A site made entirely of loops, with acidic, basic and nonpolar side chains close together, asks a binder to satisfy several kinds of chemistry within a small area. The ChsH2 rubredoxin-like zinc ribbon domain-containing protein from Myxococcia presented such a site to a 73-residue helical minibinder. All structures and binding effects described here were computed, and none should be taken as an experimental observation.

Target sequence: MSESAPDDRVFLPFAPIPDHDSQPYWDALAQGEFRLQRCNGCEALRWPARALCNRCRSFEHTWEEIEATARIMSWIRTHQVFAPALREAVPYRVVQVVLEAQEDLLLIGGWLSSREPRAGERVEMEIIEGIEGYHFPCWKPNDTQQPNHSGRA

Starting binder sequence: GYYEEMEKITYEIIDVLKKKKGELSAIKELESLIKRANKLLKENPGYKGIPAEDLKFVVEIAEEYPEEIKANN

Predicted complex (target, then binder):
Amino acid sequence: MSESAPDDRVFLPFAPIPDHDSQPYWDALAQGEFRLQRCNGCEALRWPARALCNRCRSFEHTWEEIEATARIMSWIRTHQVFAPALREAVPYRVVQVVLEAQEDLLLIGGWLSSREPRAGERVEMEIIEGIEGYHFPCWKPNDTQQPNHSGRA
Amino acid sequence: GYYEEMEKITYEIIDVLKKKKGELSAIKELESLIKRANKLLKENPGYKGIPAEDLKFVVEIAEEYPEEIKANN
Repeated sequence: MSESAPDDRVFLPFAPIPDHDSQPYWDALAQGEFRLQRCNGCEALRWPARALCNRCRSFEHTWEEIEATARIMSWIRTHQVFAPALREAVPYRVVQVVLEAQEDLLLIGGWLSSREPRAGERVEMEIIEGIEGYHFPCWKPNDTQQPNHSGRA
Repeated sequence: GYYEEMEKITYEIIDVLKKKKGELSAIKELESLIKRANKLLKENPGYKGIPAEDLKFVVEIAEEYPEEIKANN
């Protein structure tokens, strides 16, 4: 792996196009924080970001730091080269996860393990700096609740 | 494009509703914004997704503002 070149392990090969509503999400990731909109009216979390709550139409919300744990819902293995810098990174895996914070919140991100994802497996976020300095949620196994870890006190 | 203008007007209306809550001066300001919003929606009647949906809803909220003021006086 090259230490003196740009990081060619980018798993999502394109820069996001932030808009007014989503800019705080990306700014928080750049600071190492995972934040989502929480509606001040009905308290639901949401992503993608939007001006009005999709449940109660309140225009009041707070950007709240959220626990970045989730479970694997699905994944794909992709061989498509979206940018020349990714030619050597294919094939790579992209996972779809459901956040533990709210069961209808889905995120997509790179898989940070050499083994295959497992459906329903608990995962935690690692924020990875990628293309154009953007920071992306990526996912790795969360081993803190292994069934056979009875001997640690 | 017009998606960005829809988002801009949406936030202009929200800003008035939040910062001038209860003020009679907001009524005229909202009327001007509602006219701009309705013109933009009428001129772009196709598929809009979230920006158009939010603009329509916030216009409905703003149209109720004069009645809200009278009820609270």

Each variant was compared with the parent, meaning the best design up to that point. Mutations always refer to the binder.

Predicted binding deteriorated sharply after D54M, in helix 3. The aspartate had formed a salt bridge with target Arg50, hydrogen-bonded to the backbone of Ala51 and Leu52, and rested against Leu52. Methionine offers no charge and little hydrogen bonding, which probably explains why the variant could not be placed reliably on the target.

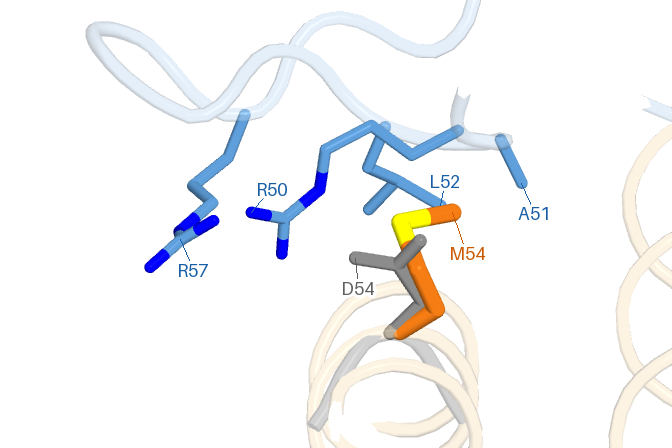
D54M laid onto the parent's pose, with the old side chain gray, the new one orange, and target Arg50, Ala51, Leu52 and Arg57 blue. The close-ups each come from a single predicted structure, whose polar contacts are dashed; only those that persist from model to model count as bonds in the text.

In our computational screen, V58A was predicted to strengthen binding, and this variant became the parent. The helix 3 valine had packed against target Leu52, whereas alanine only grazed it. The reduced contact did not explain the gain.

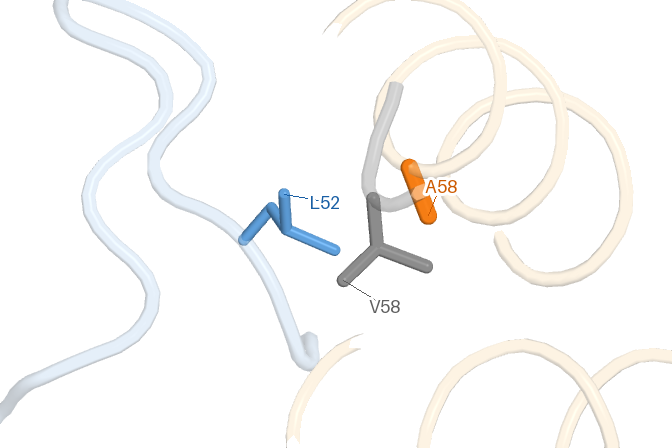
V58A beside target Leu52.

The variant combining E7R and F57L was expected to come out ahead of the parent, and both mutations were carried forward. In helix 1, Glu7 had lain near the like-charged target Asp21, while arginine formed salt bridges with both Asp19 and Asp21. In helix 3, leucine preserved the phenylalanine's contacts with target Leu52 and Arg57, and binder Asp54 gained packing against target Ala51. Replacing repulsion with attraction was a plausible source of the benefit, although neither mutation was examined alone.

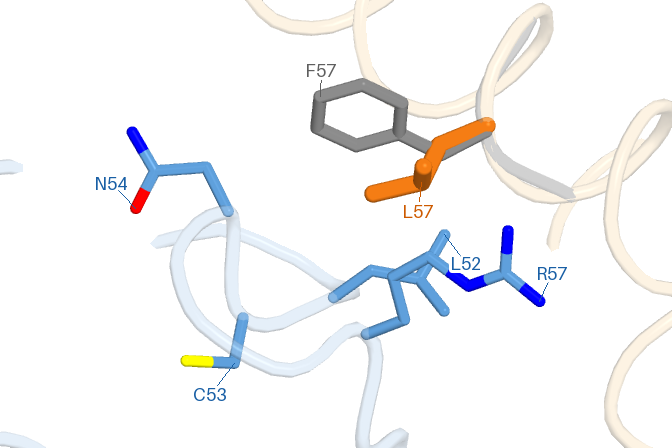
F57L near target Leu52, Cys53, Asn54 and Arg57, with the old binder laid onto the new pose.

Next came I14V with D54E, which greatly worsened modelled binding. The smaller valine in helix 1 still touched target Leu52 but no longer reached Phe59. Glutamate hydrogen-bonded to the target backbone, yet lost the Arg50 salt bridge and the packing against Leu52. Binder Lys18 also lost its salt bridge to target Glu60, and a new contact between binder Ile61 and target Leu52 evidently did not compensate.

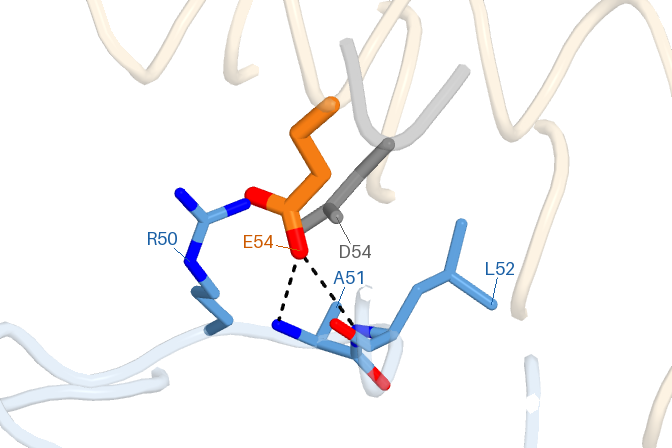
D54E with target Arg50, Ala51 and Leu52.

Computed binding deteriorated after L17Y and D54E were introduced together. Tyrosine in helix 1 lay against target Phe59, as leucine had, while glutamate again gave up the Arg50 salt bridge and Leu52 packing. The contacts pointed toward position 54, but the two effects could not be separated.

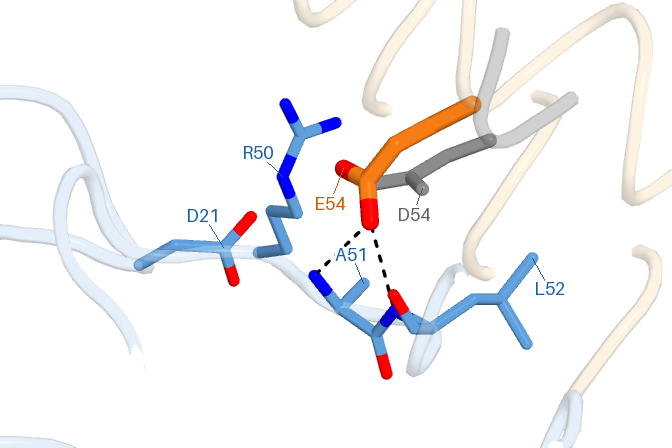
D54E among target Asp21, Arg50, Ala51 and Leu52.

The pair Y3I and P66I was predicted to strengthen binding and passed into the parent. Neither position, in helices 1 and 3 respectively, made a persistent target contact before or after, so the interface offered no explanation. Replacing proline may have favored the helix, but that remained conjecture.

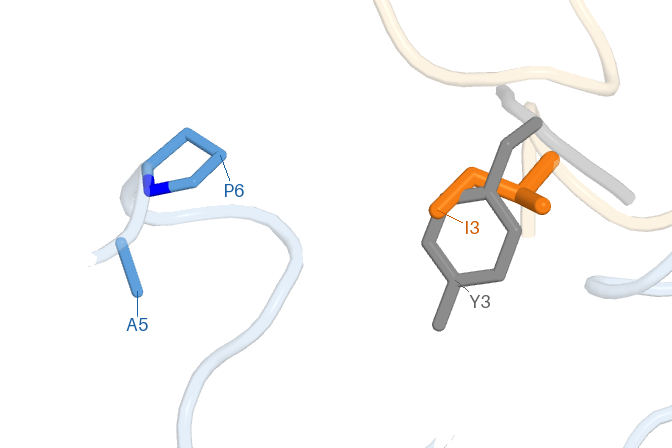
Y3I with target Ala5 and Pro6.

A binder carrying L17I was expected to finish about level with the parent, which was retained. Both isomers packed against target Phe59, consistent with a conservative exchange, although binder Asp54 no longer packed against target Ala51.

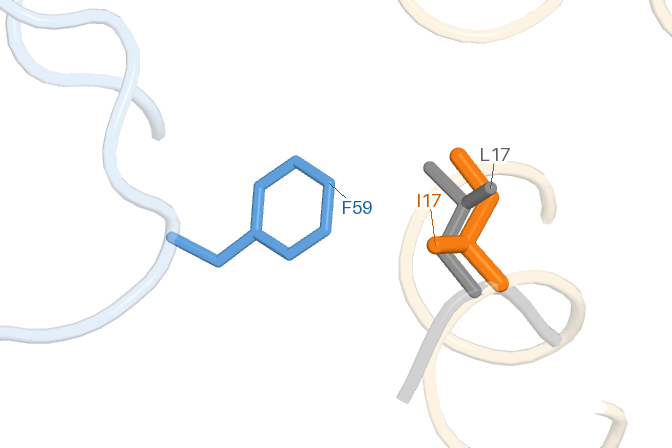
L17I beside target Phe59.

We then considered A58V, which improved predicted binding and was kept. Alanine had grazed target Leu52, and the restored valine made no steady target contact. Binder Leu57 gained a contact with target Asn54, while binder Ile14 lost one with Leu52. Because the opposite exchange had been favored in an earlier parent, the results established no general size preference at position 58.

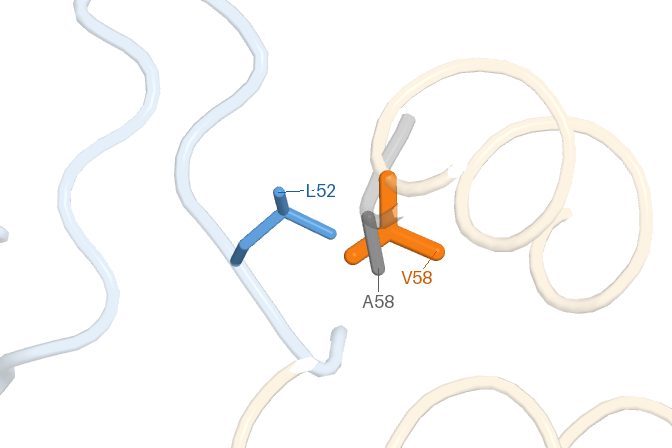
A58V beside target Leu52.

Modelled binding remained comparable after L17D, and leucine stayed in place. Aspartate still touched target Phe59, although the salt bridge from binder Glu60 to target Arg57 disappeared. Tolerance of a charged residue suggested that hydrophobic packing at position 17 contributed little.

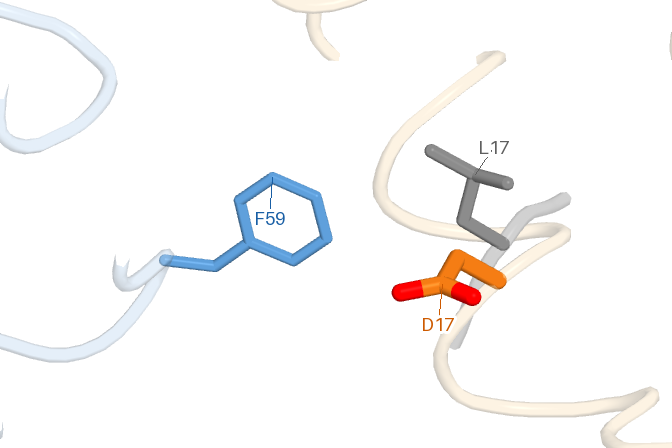
L17D beside target Phe59.

In the screen, I50Y together with L57F was predicted to weaken binding substantially. Ile50 in helix 3 had contacted target Pro48 and Arg50, but tyrosine kept only Arg50. Leu57 had contacted target Leu52, Asn54 and Arg57, but phenylalanine kept only Arg57. The rigid rings may have fitted these loops less well than aliphatic side chains, though their separate contributions were unknown.

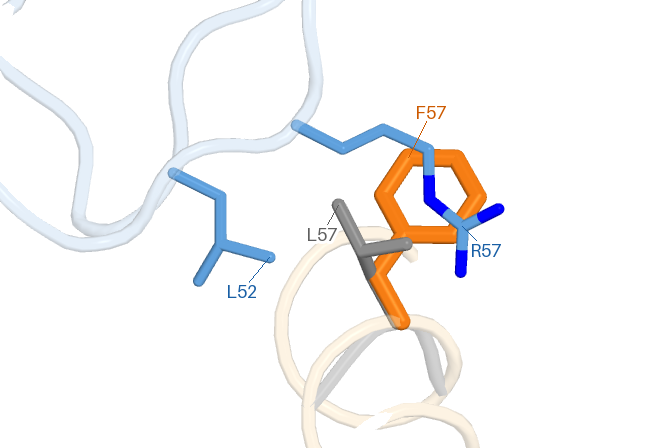
L57F near target Leu52 and Arg57, with the old binder laid onto the new pose.

The E60W variant was expected to fall behind the parent. The helix 3 glutamate had formed a salt bridge with target Arg57, whereas tryptophan simply lay against that residue. An indole can interact favorably with arginine, but here it appeared a poor substitute for a carboxylate. Since L17D had shed the same bridge without evident cost, the ring's bulk may also have mattered.

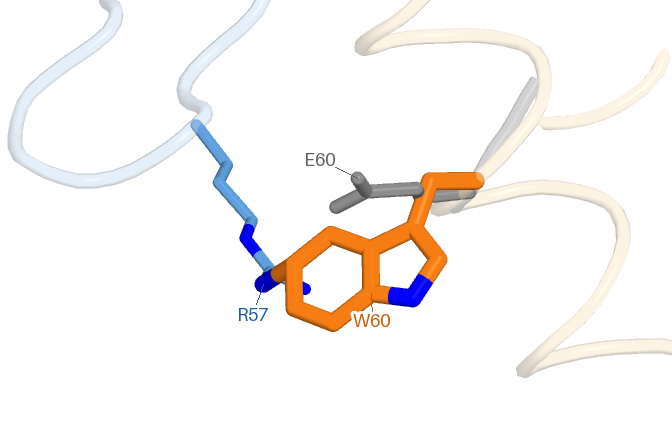
E60W beside target Arg57.

Next was D54E alone, which greatly worsened computed binding. Glutamate still packed against target Arg50, Ala51 and Leu52, and hydrogen-bonded to the backbone of Leu52 as well as Ala51, but the Arg50 salt bridge was lost. Negative charge was therefore not enough. One extra methylene probably prevented the carboxylate from engaging the backbone and the arginine at once.

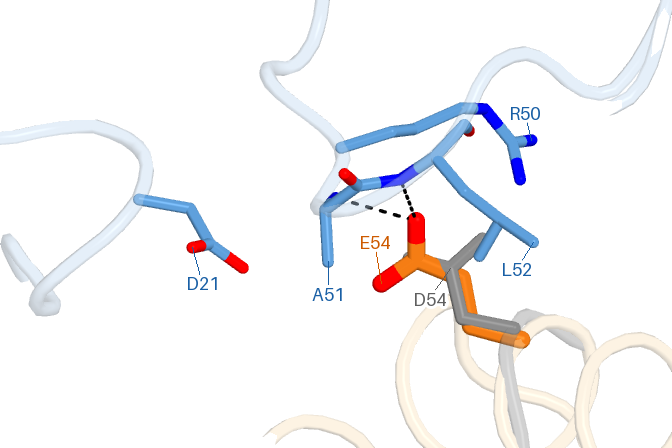
D54E with target Asp21, Arg50, Ala51 and Leu52.

Predicted binding deteriorated severely after T10F, in helix 1. Threonine had scarcely reached target Ala51, while phenylalanine packed against both Ala51 and Leu52, and binder Ile61 also gained contact with Leu52. However, binder Tyr11 lost its packing against target His20, as did binder Ile50 against Arg50. The large ring seemed to make its own contacts by disturbing those around it.

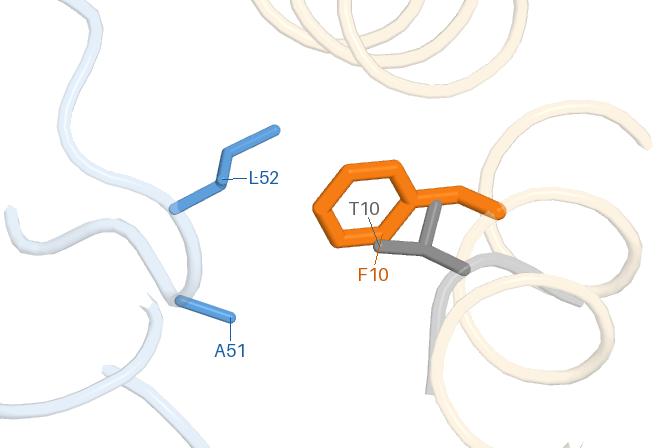
T10F with target Ala51 and Leu52.

Together, I3Y and I50V were predicted to leave binding essentially unchanged, and neither was adopted. Position 3 made no lasting target contact with either side chain. Valine at position 50 lost target Pro48 but held Arg50, suggesting that the Pro48 contact was dispensable.

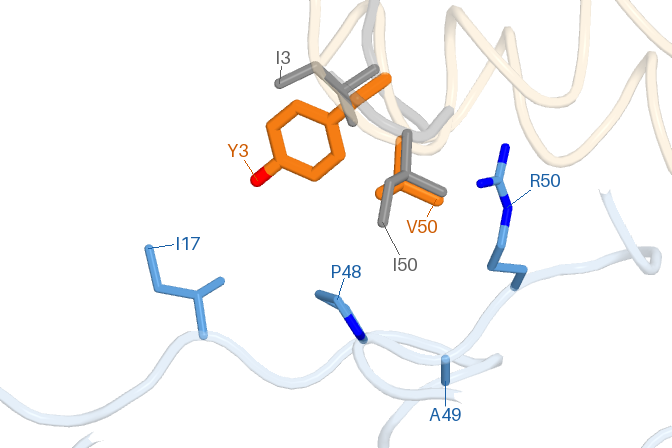
I50V and I3Y with target Ile17, Pro48, Ala49 and Arg50.

The variant carrying Y11T and I14A was expected to trail far behind the parent. Tyr11 in helix 1 had packed against target His20, Asp21 and Ala51 and hydrogen-bonded to Asp21. Threonine kept none of these interactions, presumably because it was too short to deliver its hydroxyl. Alanine still touched target Phe59, now joined by binder Val58, but binder Lys18 lost its salt bridge to target Glu60. Loss of the tyrosine was the likelier cause, though it was not isolated.

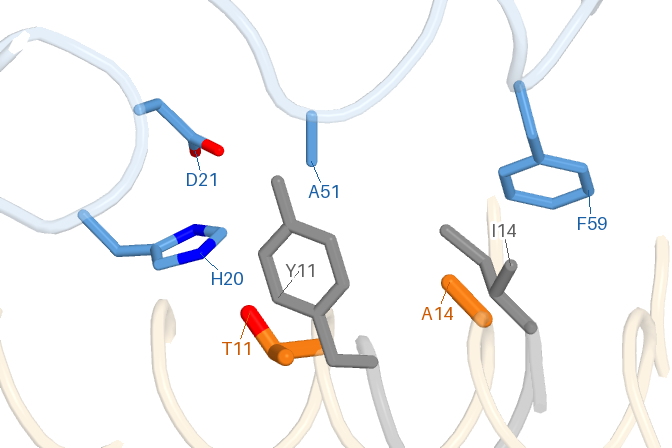
Y11T and I14A with target His20, Asp21, Ala51 and Phe59.

We also considered L57N with E64Y, both in helix 3, which worsened modelled binding. The polar asparagine retained target Arg57 but lost Leu52 and Asn54. Tyrosine removed the salt bridge from Glu64 to target Arg57 and found no stable contact of its own, while binder Ile61 parted from target Phe59. Both lost packing and lost charge pairing could have contributed.

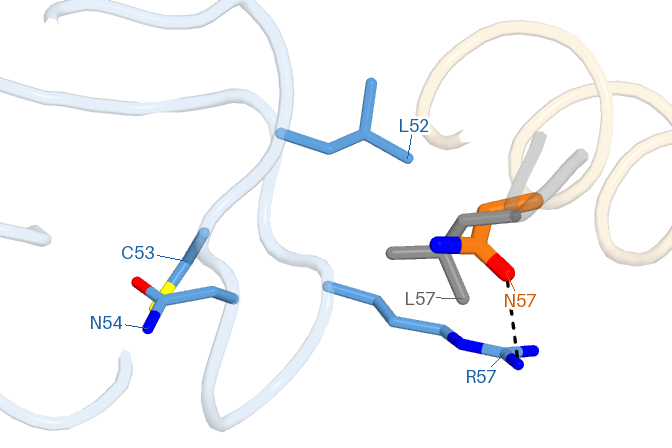
L57N near target Leu52, Cys53, Asn54 and Arg57.

After I14W and D54F, predicted binding deteriorated drastically. Ile14 had rested against target Phe59, and Asp54 had engaged target Arg50, Ala51 and Leu52. No reliable pose emerged, so new contacts could not be assigned. The result resembled D54M and was consistent with a need for the carboxylate, although the bulky tryptophan may have added to the damage.

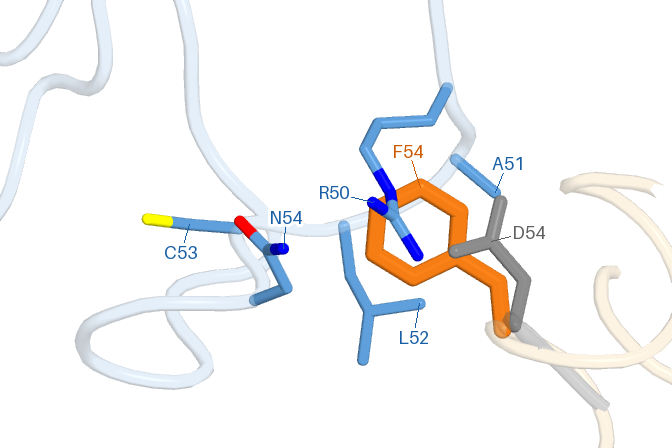
D54F laid onto the parent's pose, with target Arg50, Ala51, Leu52, Cys53 and Asn54.

The best design overall was the parent established by A58V. It differed from the start by Y3I, E7R, F57L and P66I, ranked far above it in predicted binding, and had a confidently modelled interface.

Final binder sequence: GYIEEMRKITYEIIDVLKKKKGELSAIKELESLIKRANKLLKENPGYKGIPAEDLKLVVEIAEEYIEEIKANN

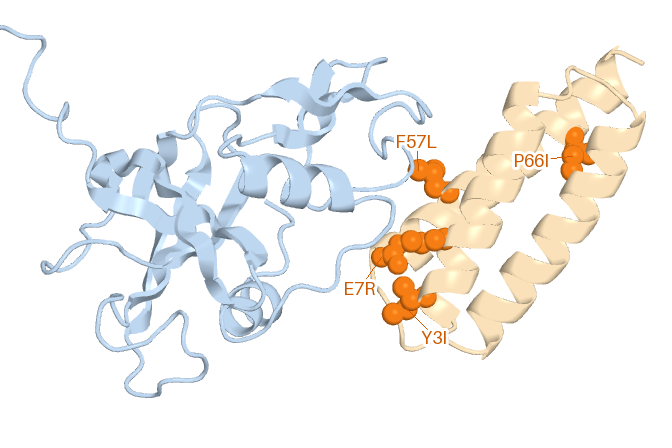
The final complex, with the target pale blue, the binder pale orange, and the side chains that differ from the start as orange spheres.

The predictions most clearly favored aspartate at binder position 54, where it paired with target Arg50 while hydrogen-bonding to the Ala51 backbone. Every variant that replaced it fell behind, even with glutamate. The preferred design also matched the surrounding charges, setting binder Arg7 against target Asp19, binder Lys18 against target Glu60, binder Glu53 against target Arg50, and binder Glu60 and Glu64 against target Arg57.

For packing, the predictions favored a binder with Tyr11 reaching target His20, Asp21 and Ala51, isoleucine or valine at position 50 against Arg50, leucine at 57 against Leu52, and isoleucines at 14 and 61 against Phe59. These preferences rested on paired mutations or on contacts alone. Position 17 was permissive, and the isoleucines at 3 and 66 were favored as a pair without steadily touching the target. The models argued against a bulky ring at position 10, tryptophan at 60, aromatics at 50 and 57 together, asparagine at 57 combined with tyrosine at 64, and the joint shortening of residues 11 and 14.